# An antibody Fv against a DUF4351 domain

An arginine projects from a helix in the middle of the modelled binding site, within reach of both antibody chains. It belongs to the target, a DUF4351 domain-containing protein from Nostocales. Every structure here is predicted, and every verdict on binding is computed from those structures rather than measured.

Target sequence: MQIVTSWMQKGEKQGELKLLMRLLNRRLGEISPQLMGRIENLSTPELENLGEALLDFSSVADLEAWFENLS

Starting Fv: VH: EVQLLESGGGLVQPGGSLRLSCAASGFTFSSDEMSWVRQAPGKGLEWVSSIMPSSGITYYADSVKGRFTISRDNSKNTLYLQMNSLRAEDTAVYYCAREENGSYYSPYYDVVWGQGTTVTVSS VL: QAVLTQPASLSASPGASASLTCTLRSGLDVVVSSIYWYQQKPGSPPQYLLRYNFEGNKQQGSGVPSRFSGSKDASANAGILLISGLQSEDEADYYCMIIHRNAEVFGGGTKLTVL

Predicted structure:
Amino acid sequence: MQIVTSWMQKGEKQGELKLLMRLLNRRLGEISPQLMGRIENLSTPELENLGEALLDFSSVADLEAWFENLS
Amino acid sequence: EVQLLESGGGLVQPGGSLRLSCAASGFTFSSDEMSWVRQAPGKGLEWVSSIMPSSGITYYADSVKGRFTISRDNSKNTLYLQMNSLRAEDTAVYYCAREENGSYYSPYYDVVWGQGTTVTVSS
Amino acid sequence: QAVLTQPASLSASPGASASLTCTLRSGLDVVVSSIYWYQQKPGSPPQYLLRYNFEGNKQQGSGVPSRFSGSKDASANAGILLISGLQSEDEADYYCMIIHRNAEVFGGGTKLTVL
């Protein structure tokens, strides 16, 4: 069960990251590799929270500020 | 040609303060995330702090949080590290770095490091 | 519980290939991670080599020879720096780094000896 659960969690995270990156790109324009690096290893709940928060973003500065709230 | 030149290092007693500077040239300084990374004698690399390009929001390693302050002056193309309440374990070479930028799939700006400035904290 | 683990040393022959590993701890996933690699020769500052995430998402540092490349071993949860055609000047310390949340996290470094 642990191995199957681990693979399911990795597949889910990869899909969420792919979708999130598309949404961020449409909302804010292209996102730098450095800034995306800060997102790549967020937990699944944190990625989902970012997915909800991006609906309120108007600039890259809002994405940068989101990380401060994550602290 | 991109260049980063650190200065302000020196010998200081524990509890003292120093301010490091990093003079930048050859790129649009205001658009890039900037970082400080240090290396204690005979040790590996340790990230110290970063400052975000758009918001100016700052991040710190737990080991320096509350004691060090990163800042930038875009009009002077200069990055700073104010170091207060210095400890012996802060002894290191401090490097300034420009972080990777450009688009996620086609980064335009690669990572550049300076030559470093040495901070020695000793009684 | 180090975030990144690198072997302390590795030896390889001139002209051979070396694979330097950077293993992420449990809870982090190398498959989604951008792995940054740095070279440091004795007495010198570190120099950026490359970043690798996947073939469509990587960057070679300016002036870094193509014999330096990145890859991953997903089953080991590890990033890999591959150096082919080893030369004596490749003898150096090599550090990996990932960006995790608000921090840059470096591995402990690998000393590569070319003999």
């Amino acid at each position: 069960m642990q191995i199957v659960t681990s693979w399911m969690q990795k597949g889910e995270k990869q899909g969420e990251l792919k979708l999130l990156m598309r949404l961020l790109n449409r909302r804010l324009g292209e996102i730098s590799p450095q800034l995306m690096g800060r997102i790549e290893n967020l937990s699944t709940p944190e990625l989902e929270n970012l997915g909800e928060a991006l609906l309120d973003f108007s600039s890259v500065a809002d994405l940068e500020a989101w990380f401060e709230n994550l602290s | 040609e991109v260049q980063l030149l650190e200065s302000g290092g020196g010998l200081v007693q524990p509890g003292g303060s120093l301010r490091l500077s990093c003079a930048a040239s050859g790129f649009t300084f205001s658009s890039d995330e900037m970082s400080w990374v240090r290396q204690a004698p005979g040790k590996g690399l340790e990230w110290v702090s970063s400052i975000m390009p758009s918001s100016g929001i700052t991040y710190y390693a737990d080991s320096v949080k509350g004691r060090f302050t990163i800042s930038r002056d875009n009009s002077k193309n200069t990055l700073y590290l104010q170091m207060n309440s210095l400890r012996a374990e802060d002894t290191a070479v401090y490097y300034c770095a420009r972080e990777e930028n450009g688009s996620y799939y086609s980064p335009y700006y690669d990572v550049v490091w300076g030559q470093g400035t040495t901070v020695t904290v000793s009684s | 519980q180090a975030v990144l683990t690198q072997p302390a040393s590795l030896s390889a022959s001139p002209g051979a290939s070396a694979s330097l590993t950077c293993t992420l701890r449990s809870g982090l996933d190398v498959v989604v991670s951008s792995i940054y690699w740095y070279q440091q020769k004795p007495g010198s500052p570190p120099q950026y080599l490359l970043r690798y995430n996947f073939e469509g998402n990587k960057q070679q540092g300016s002036g870094v020879p193509s014999r330096f490349s990145g890859s991953k071993d997903a089953s080991a949860n590890a990033g890999i720096l591959l150096i082919s055609g080893l030369q004596s000047e490749d003898e150096a310390d090599y550090y990996c780094m990932i960006i995790h949340r608000n921090a840059e996290v470096f591995g402990g470094g690998t000393k590569l000896t070319v003999l």

Numbering runs sequentially along each chain, following no antibody scheme. Antibody residues are marked heavy or light, and unmarked residues, such as that arginine, R38, are the target's. Each variant is made from, and compared with, the best design so far, called the parent sequence.

## 1. Heavy Y59M, light S33D and light I99Q

Heavy Y59 hydrogen-bonds to the backbone of E64 and E68, light S33 hydrogen-bonds to N41, and light I99 rests against Q34, G37 and R38. With all three replaced, the predicted complex seems far more loosely bound.

No reliable pose emerges. Losing a hydroxyl, adding a charge and making a packing residue polar could each contribute, but their effects cannot be separated.

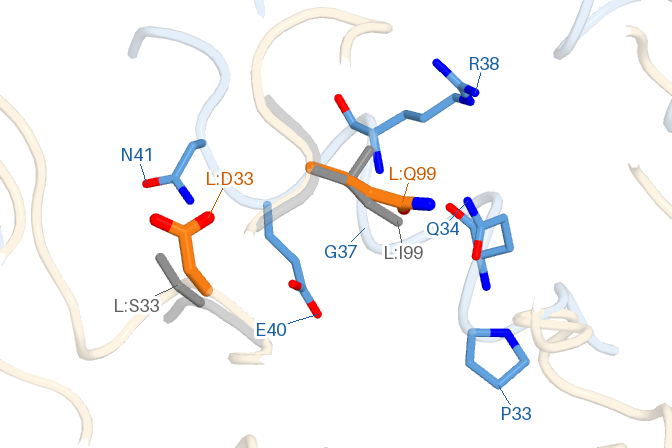
Light I99Q and light S33D are overlaid on the parent pose near Q34, R38 and N41, with old side chains gray, new ones orange and target residues blue. Here and below, any dashes link polar atoms that lie close in one sampled model; only those that persist from model to model count as bonds in the text.

## 2. Light Y36L

Light Y36 only grazes P33 and Q34. Introduced into the parent sequence, leucine produces a large loss in predicted binding.

The variant cannot be placed with confidence, and such faint contacts do not explain the loss. The ring may support the surrounding antibody loops.

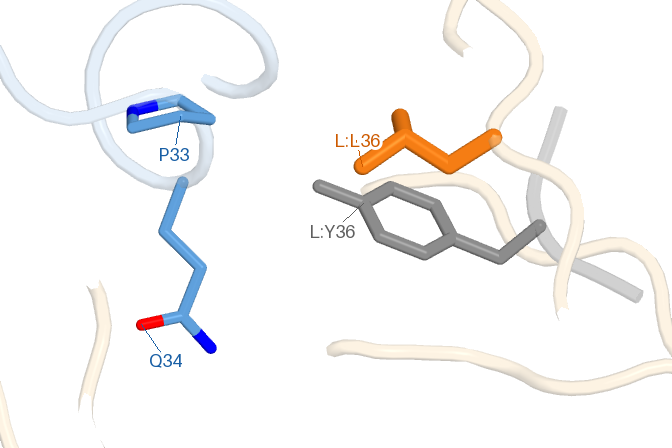
Light Y36L is shown beside P33 and Q34.

## 3. Heavy I57T

Heavy I57, in CDR-H2, lies against A65 and E68. With threonine there, computed binding decreases.

The pose is uncertain. Threonine keeps the branched shape but brings a hydroxyl, which probably suits the methyl group of A65 and the aliphatic stem of E68 less well. The starting Fv remains the parent sequence.

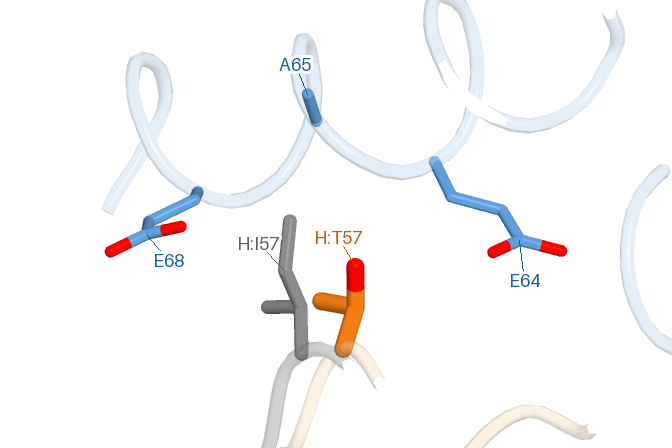
Heavy I57T is overlaid on the parent pose beside E64, A65 and E68.

## 4. Light D29E

Light D29, in CDR-L1, touches K10. The glutamate variant is predicted to be a better binder and becomes the parent sequence.

The longer side chain merely brushes K13 and N41, and heavy M52 loses contact with R38. These changes do not explain the gain, although extra reach might place the negative charge more favorably near the target's lysines.

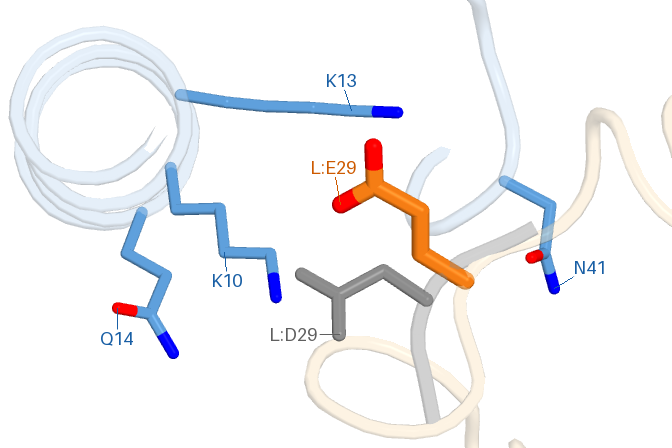
Light D29E is shown with K10, K13, Q14 and N41.

## 5. Heavy I57V, light E29N and light I99P

Heavy I57 meets A65 and E68, light E29 skims K13 and N41, and light I99 covers Q34, G37 and R38. For this combination, modelled binding is much lower, and the parent sequence stands.

There is no dependable pose to interpret. The variant trims a methyl, removes a charge and constrains the CDR-L3 backbone, and this result alone cannot apportion the loss.

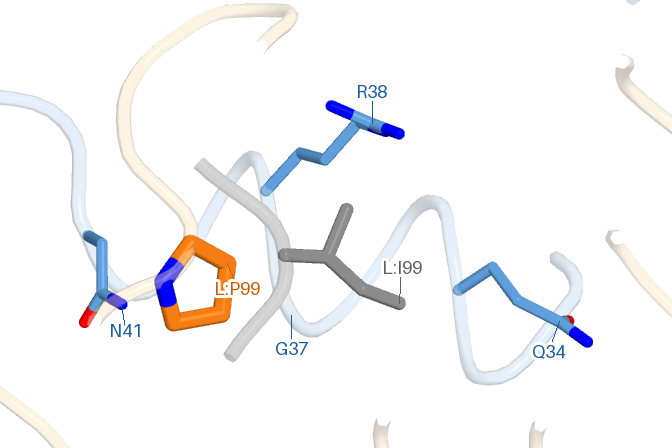
Light I99P is shown with Q34, G37, R38 and N41.

## 6. Heavy I57V and light V32I

Heavy I57 sits on A65 and E68, and light V32 on L17. The predicted outcome of replacing both is a large loss of affinity, so the pair is set aside.

Again the pose is unresolved. Even conservative exchanges may disturb a close fit, but neither can be singled out.

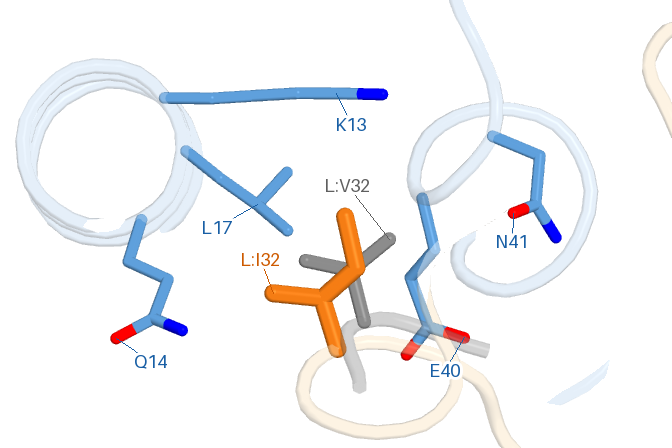
Light V32I is shown near Q14, L17 and N41.

## 7. Heavy I57V and light I99P

The heavy-chain isoleucine contacts A65 and E68, and the light-chain one Q34, G37 and R38. With valine and proline in their places, the modelled complex seems more tightly bound. Both replacements enter the parent sequence.

The new residues keep those contacts, and light P99 adds a backbone hydrogen bond to N41. Heavy Y59 now leans on R38 and F67, while the backbone of light A103 bonds to R38. Proline may set CDR-L3 in a favorable shape, though its share is not isolated. Variant 5 differs only by light E29N, which implicates that replacement in the earlier loss.

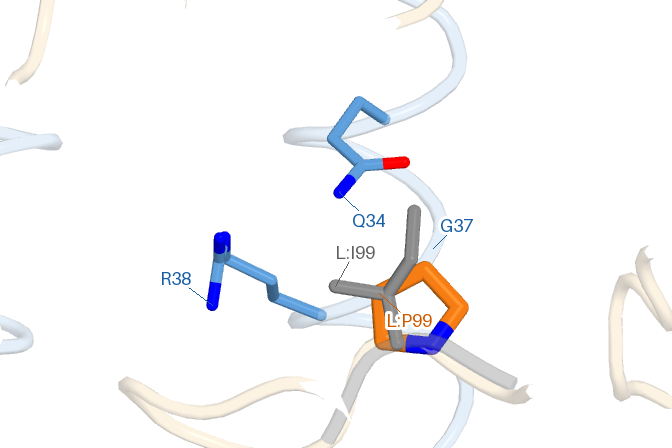
Light I99P is shown against Q34, G37 and R38.

## 8. Light V32I and light F54L

Light V32 now touches Q14 and L17, while light F54 has no lasting contact with the target. Together the replacements produce essentially no net change in predicted binding, and neither is kept.

Light I32 additionally reaches N41, and light L54 meets K18, M21 and E40. Elsewhere, light E104 gains a salt bridge to R38, but light N53 loses its hydrogen bond to E40 and light P99 its contact with R38. Gains and losses plausibly cancel. Unlike variant 6, this combination accommodates light I32.

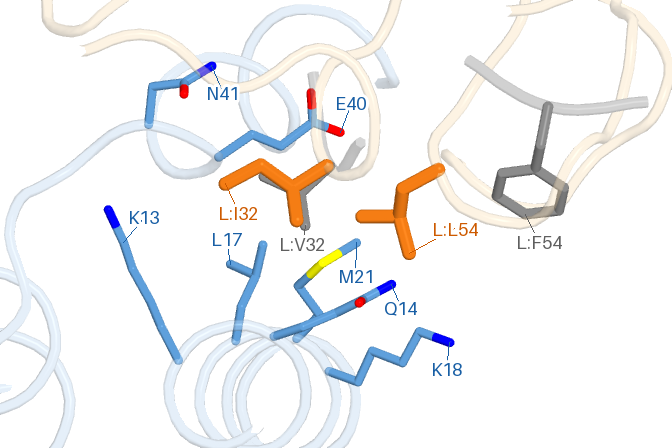
Light V32I and light F54L are shown with Q14, L17, K18, M21, E40 and N41.

## 9. Heavy V57I and light R101Y

Heavy V57 rests on A65 and E68. Light R101 forms a salt bridge with E46, touches L70 and bonds through its backbone to R38. With both replaced, computed binding decreases sharply, and the parent sequence stays.

Heavy I57 has the same partners as valine. Light Y101 keeps the backbone bond and lies against L42, E46 and L70, but offers E46 a hydrogen bond in place of the salt bridge. Heavy Y59 also parts from R38 and F67. The cost could come from the lost charge, the bulky ring or a disturbance in CDR-H2.

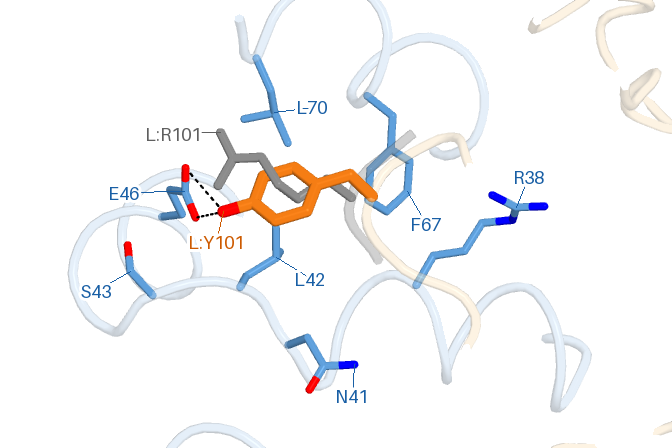
Light R101Y is shown among R38, L42, E46, F67 and L70.

## 10. Heavy S31D, light V32I and light F54L

Of the original residues, only light V32 steadily touches the target, at Q14 and L17. The variant is predicted to be a worse binder and is dropped.

Light I32 keeps those contacts and light E104 gains a salt bridge to R38, but neither heavy D31 nor light L54 engages the target. Heavy S31D is the sole difference from variant 8, so it appears to act indirectly, perhaps through charge or loop shape.

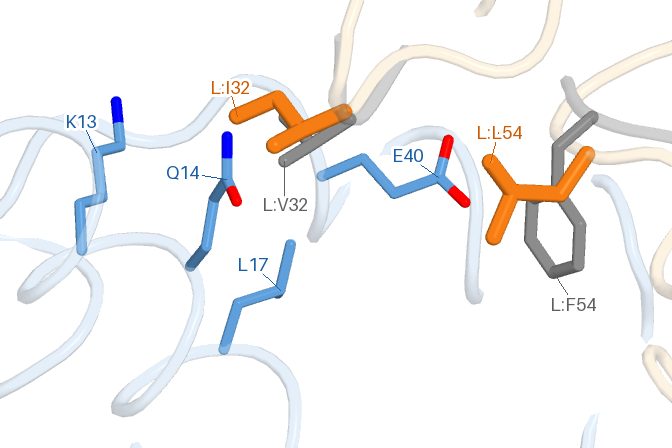
Light V32I and light F54L are shown with K13, Q14, L17 and E40.

## 11. Heavy V57Y and light R101G

Heavy V57 fits against A65 and E68, while light R101 engages R38, E46 and L70. For this pair of replacements, expected binding is much lower, leaving the parent sequence unchanged.

Heavy Y57 still meets A65 and E68, whereas light G101 retains only the backbone bond to R38. Packing is also lost between heavy Y59 and R38, heavy Y104 and P33, and light P99 and Q34. Either the added ring or the missing arginine could have loosened the fit.

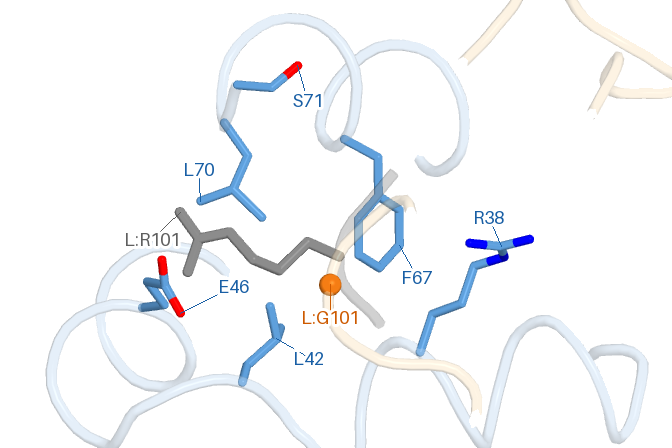
Light R101G is shown with R38, E46, L70 and S71.

## 12. Heavy Y108T, light L28N and light P99Y

Heavy Y108 makes no consistent target contact, and light L28 touches N41. Light P99 covers Q34, G37 and R38, with a backbone bond to N41. The predicted outcome is a gain of affinity, and all three replacements join the parent sequence.

Light Y99 preserves the proline's contacts, light N28 only brushes N41, and heavy T108 stays clear of the target. The backbones of heavy E99 and heavy E100 now bond to Q34, and heavy S54 gains a hydrogen bond to E64, although light A103 loses its bond to R38. CDR-H3 may have settled more favorably, but no single replacement can take the credit.

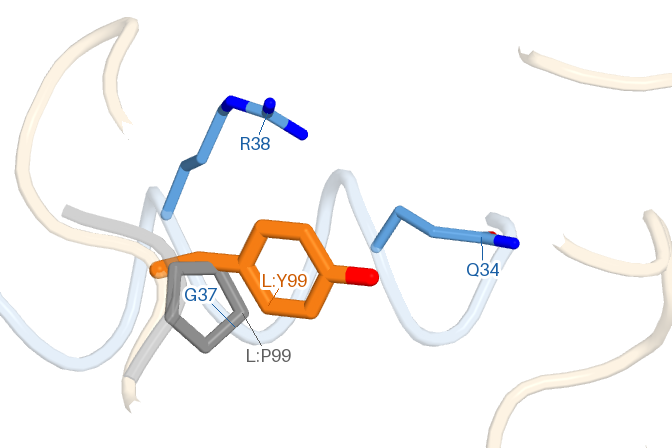
Light P99Y is shown against Q34, G37 and R38.

## 13. Heavy Y104N

Heavy Y104, in CDR-H3, nestles among M21, P33, M36 and E40. It hydrogen-bonds to E40 and pairs backbone to backbone with I31. With asparagine there, the predicted complex seems far more loosely bound, so tyrosine stays.

Heavy N104 holds no stable target contact, and CDR-H2 loses some of its interactions with E64 and E68. A short polar amide probably cannot both cover this hydrophobic patch and reach E40.

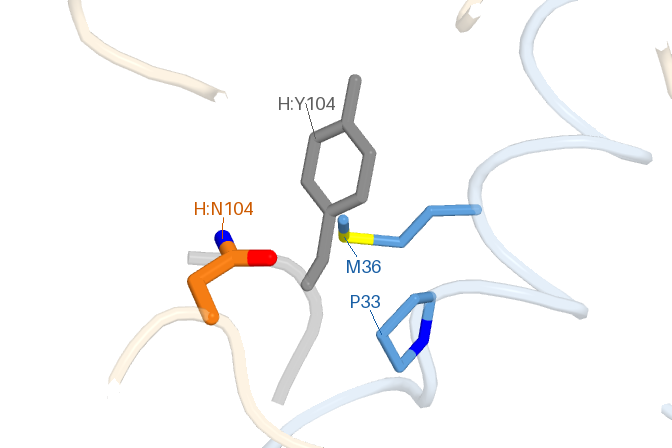
Heavy Y104N is shown near P33 and M36, with the parent antibody overlaid on the variant's pose.

## 14. Heavy E33D and light N102F

Heavy E33 touches Q34 and forms a salt bridge with R38, while light N102 lies against F67. Introduced together, the replacements produce a large loss in modelled binding and are not retained.

The pose shifts. Heavy D33 lacks the salt bridge and only skims S32, P33 and Q34. Light F102 contacts R38 and F67 and bonds through its backbone to Q34, while heavy S54 and heavy S55 leave A61. Aspartate may be too short to reach R38, or the new ring may push the antibody out of position.

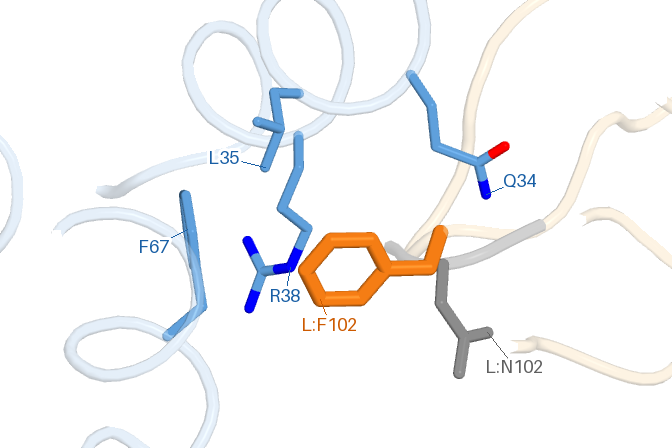
Light N102F is shown near Q34, L35, R38 and F67, with the parent antibody overlaid on the variant's pose.

## 15. Light E29D and light R101G

Light E29 now touches K10, and light R101 bridges to E46 while contacting R38, L70 and S71. With both replaced, computed binding is about the same, and the parent sequence is retained.

Light D29 still meets K10, light G101 only grazes R38 and F67, and heavy S54 loses a hydrogen bond to E64. Despite its extensive contacts, the arginine seems dispensable here. That points toward heavy V57Y as the liability in variant 11, although the parent sequences differ.

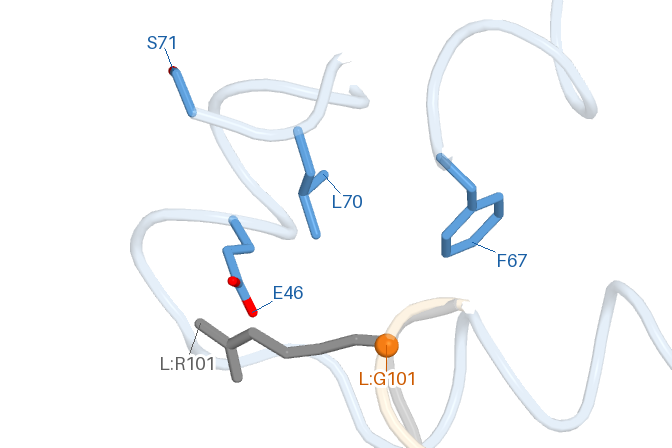
Light R101G is shown with E46, F67, L70 and S71.

## What the target asks of a binder

The best design is variant 12, predicted to bind far better than the starting Fv, with a confidently modelled interface. Relative to the start, it carries heavy I57V, heavy Y108T, light L28N, light D29E and light I99Y.

Final Fv: VH: EVQLLESGGGLVQPGGSLRLSCAASGFTFSSDEMSWVRQAPGKGLEWVSSIMPSSGVTYYADSVKGRFTISRDNSKNTLYLQMNSLRAEDTAVYYCAREENGSYYSPTYDVVWGQGTTVTVSS VL: QAVLTQPASLSASPGASASLTCTLRSGNEVVVSSIYWYQQKPGSPPQYLLRYNFEGNKQQGSGVPSRFSGSKDASANAGILLISGLQSEDEADYYCMIYHRNAEVFGGGTKLTVL

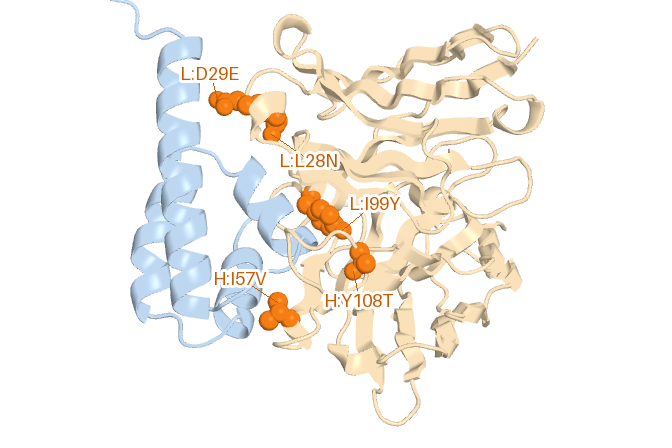
The whole final complex is shown with the target pale blue, the antibody pale orange and side chains that differ from the start as orange spheres.

The predictions favor tyrosine at heavy 104, covering M21, P33 and M36 and bonding to E40, and at light 36, despite its faint target contact. Around R38 they favor glutamate at heavy 33 and tyrosine at heavy 59, though that evidence comes from combined replacements. Light 99 can cover Q34, G37 and R38 with proline or tyrosine while its backbone bonds to N41.

A small hydrophobic residue at heavy 57 suits A65 and E68. Serines at heavy 54 and 55 supply hydrogen bonds to E64, as small polar residues at light 33, 34 and 53 do to E40 or N41. An acidic residue is favored at light 29, near K10, with glutamate's advantage apparently depending on context.

The predictions disfavor asparagine at heavy 104 or light 29, leucine at light 36 and threonine at heavy 57. More tentatively, they discourage aspartate at heavy 31 or 33 and aromatic rings at heavy 57, light 101 or light 102.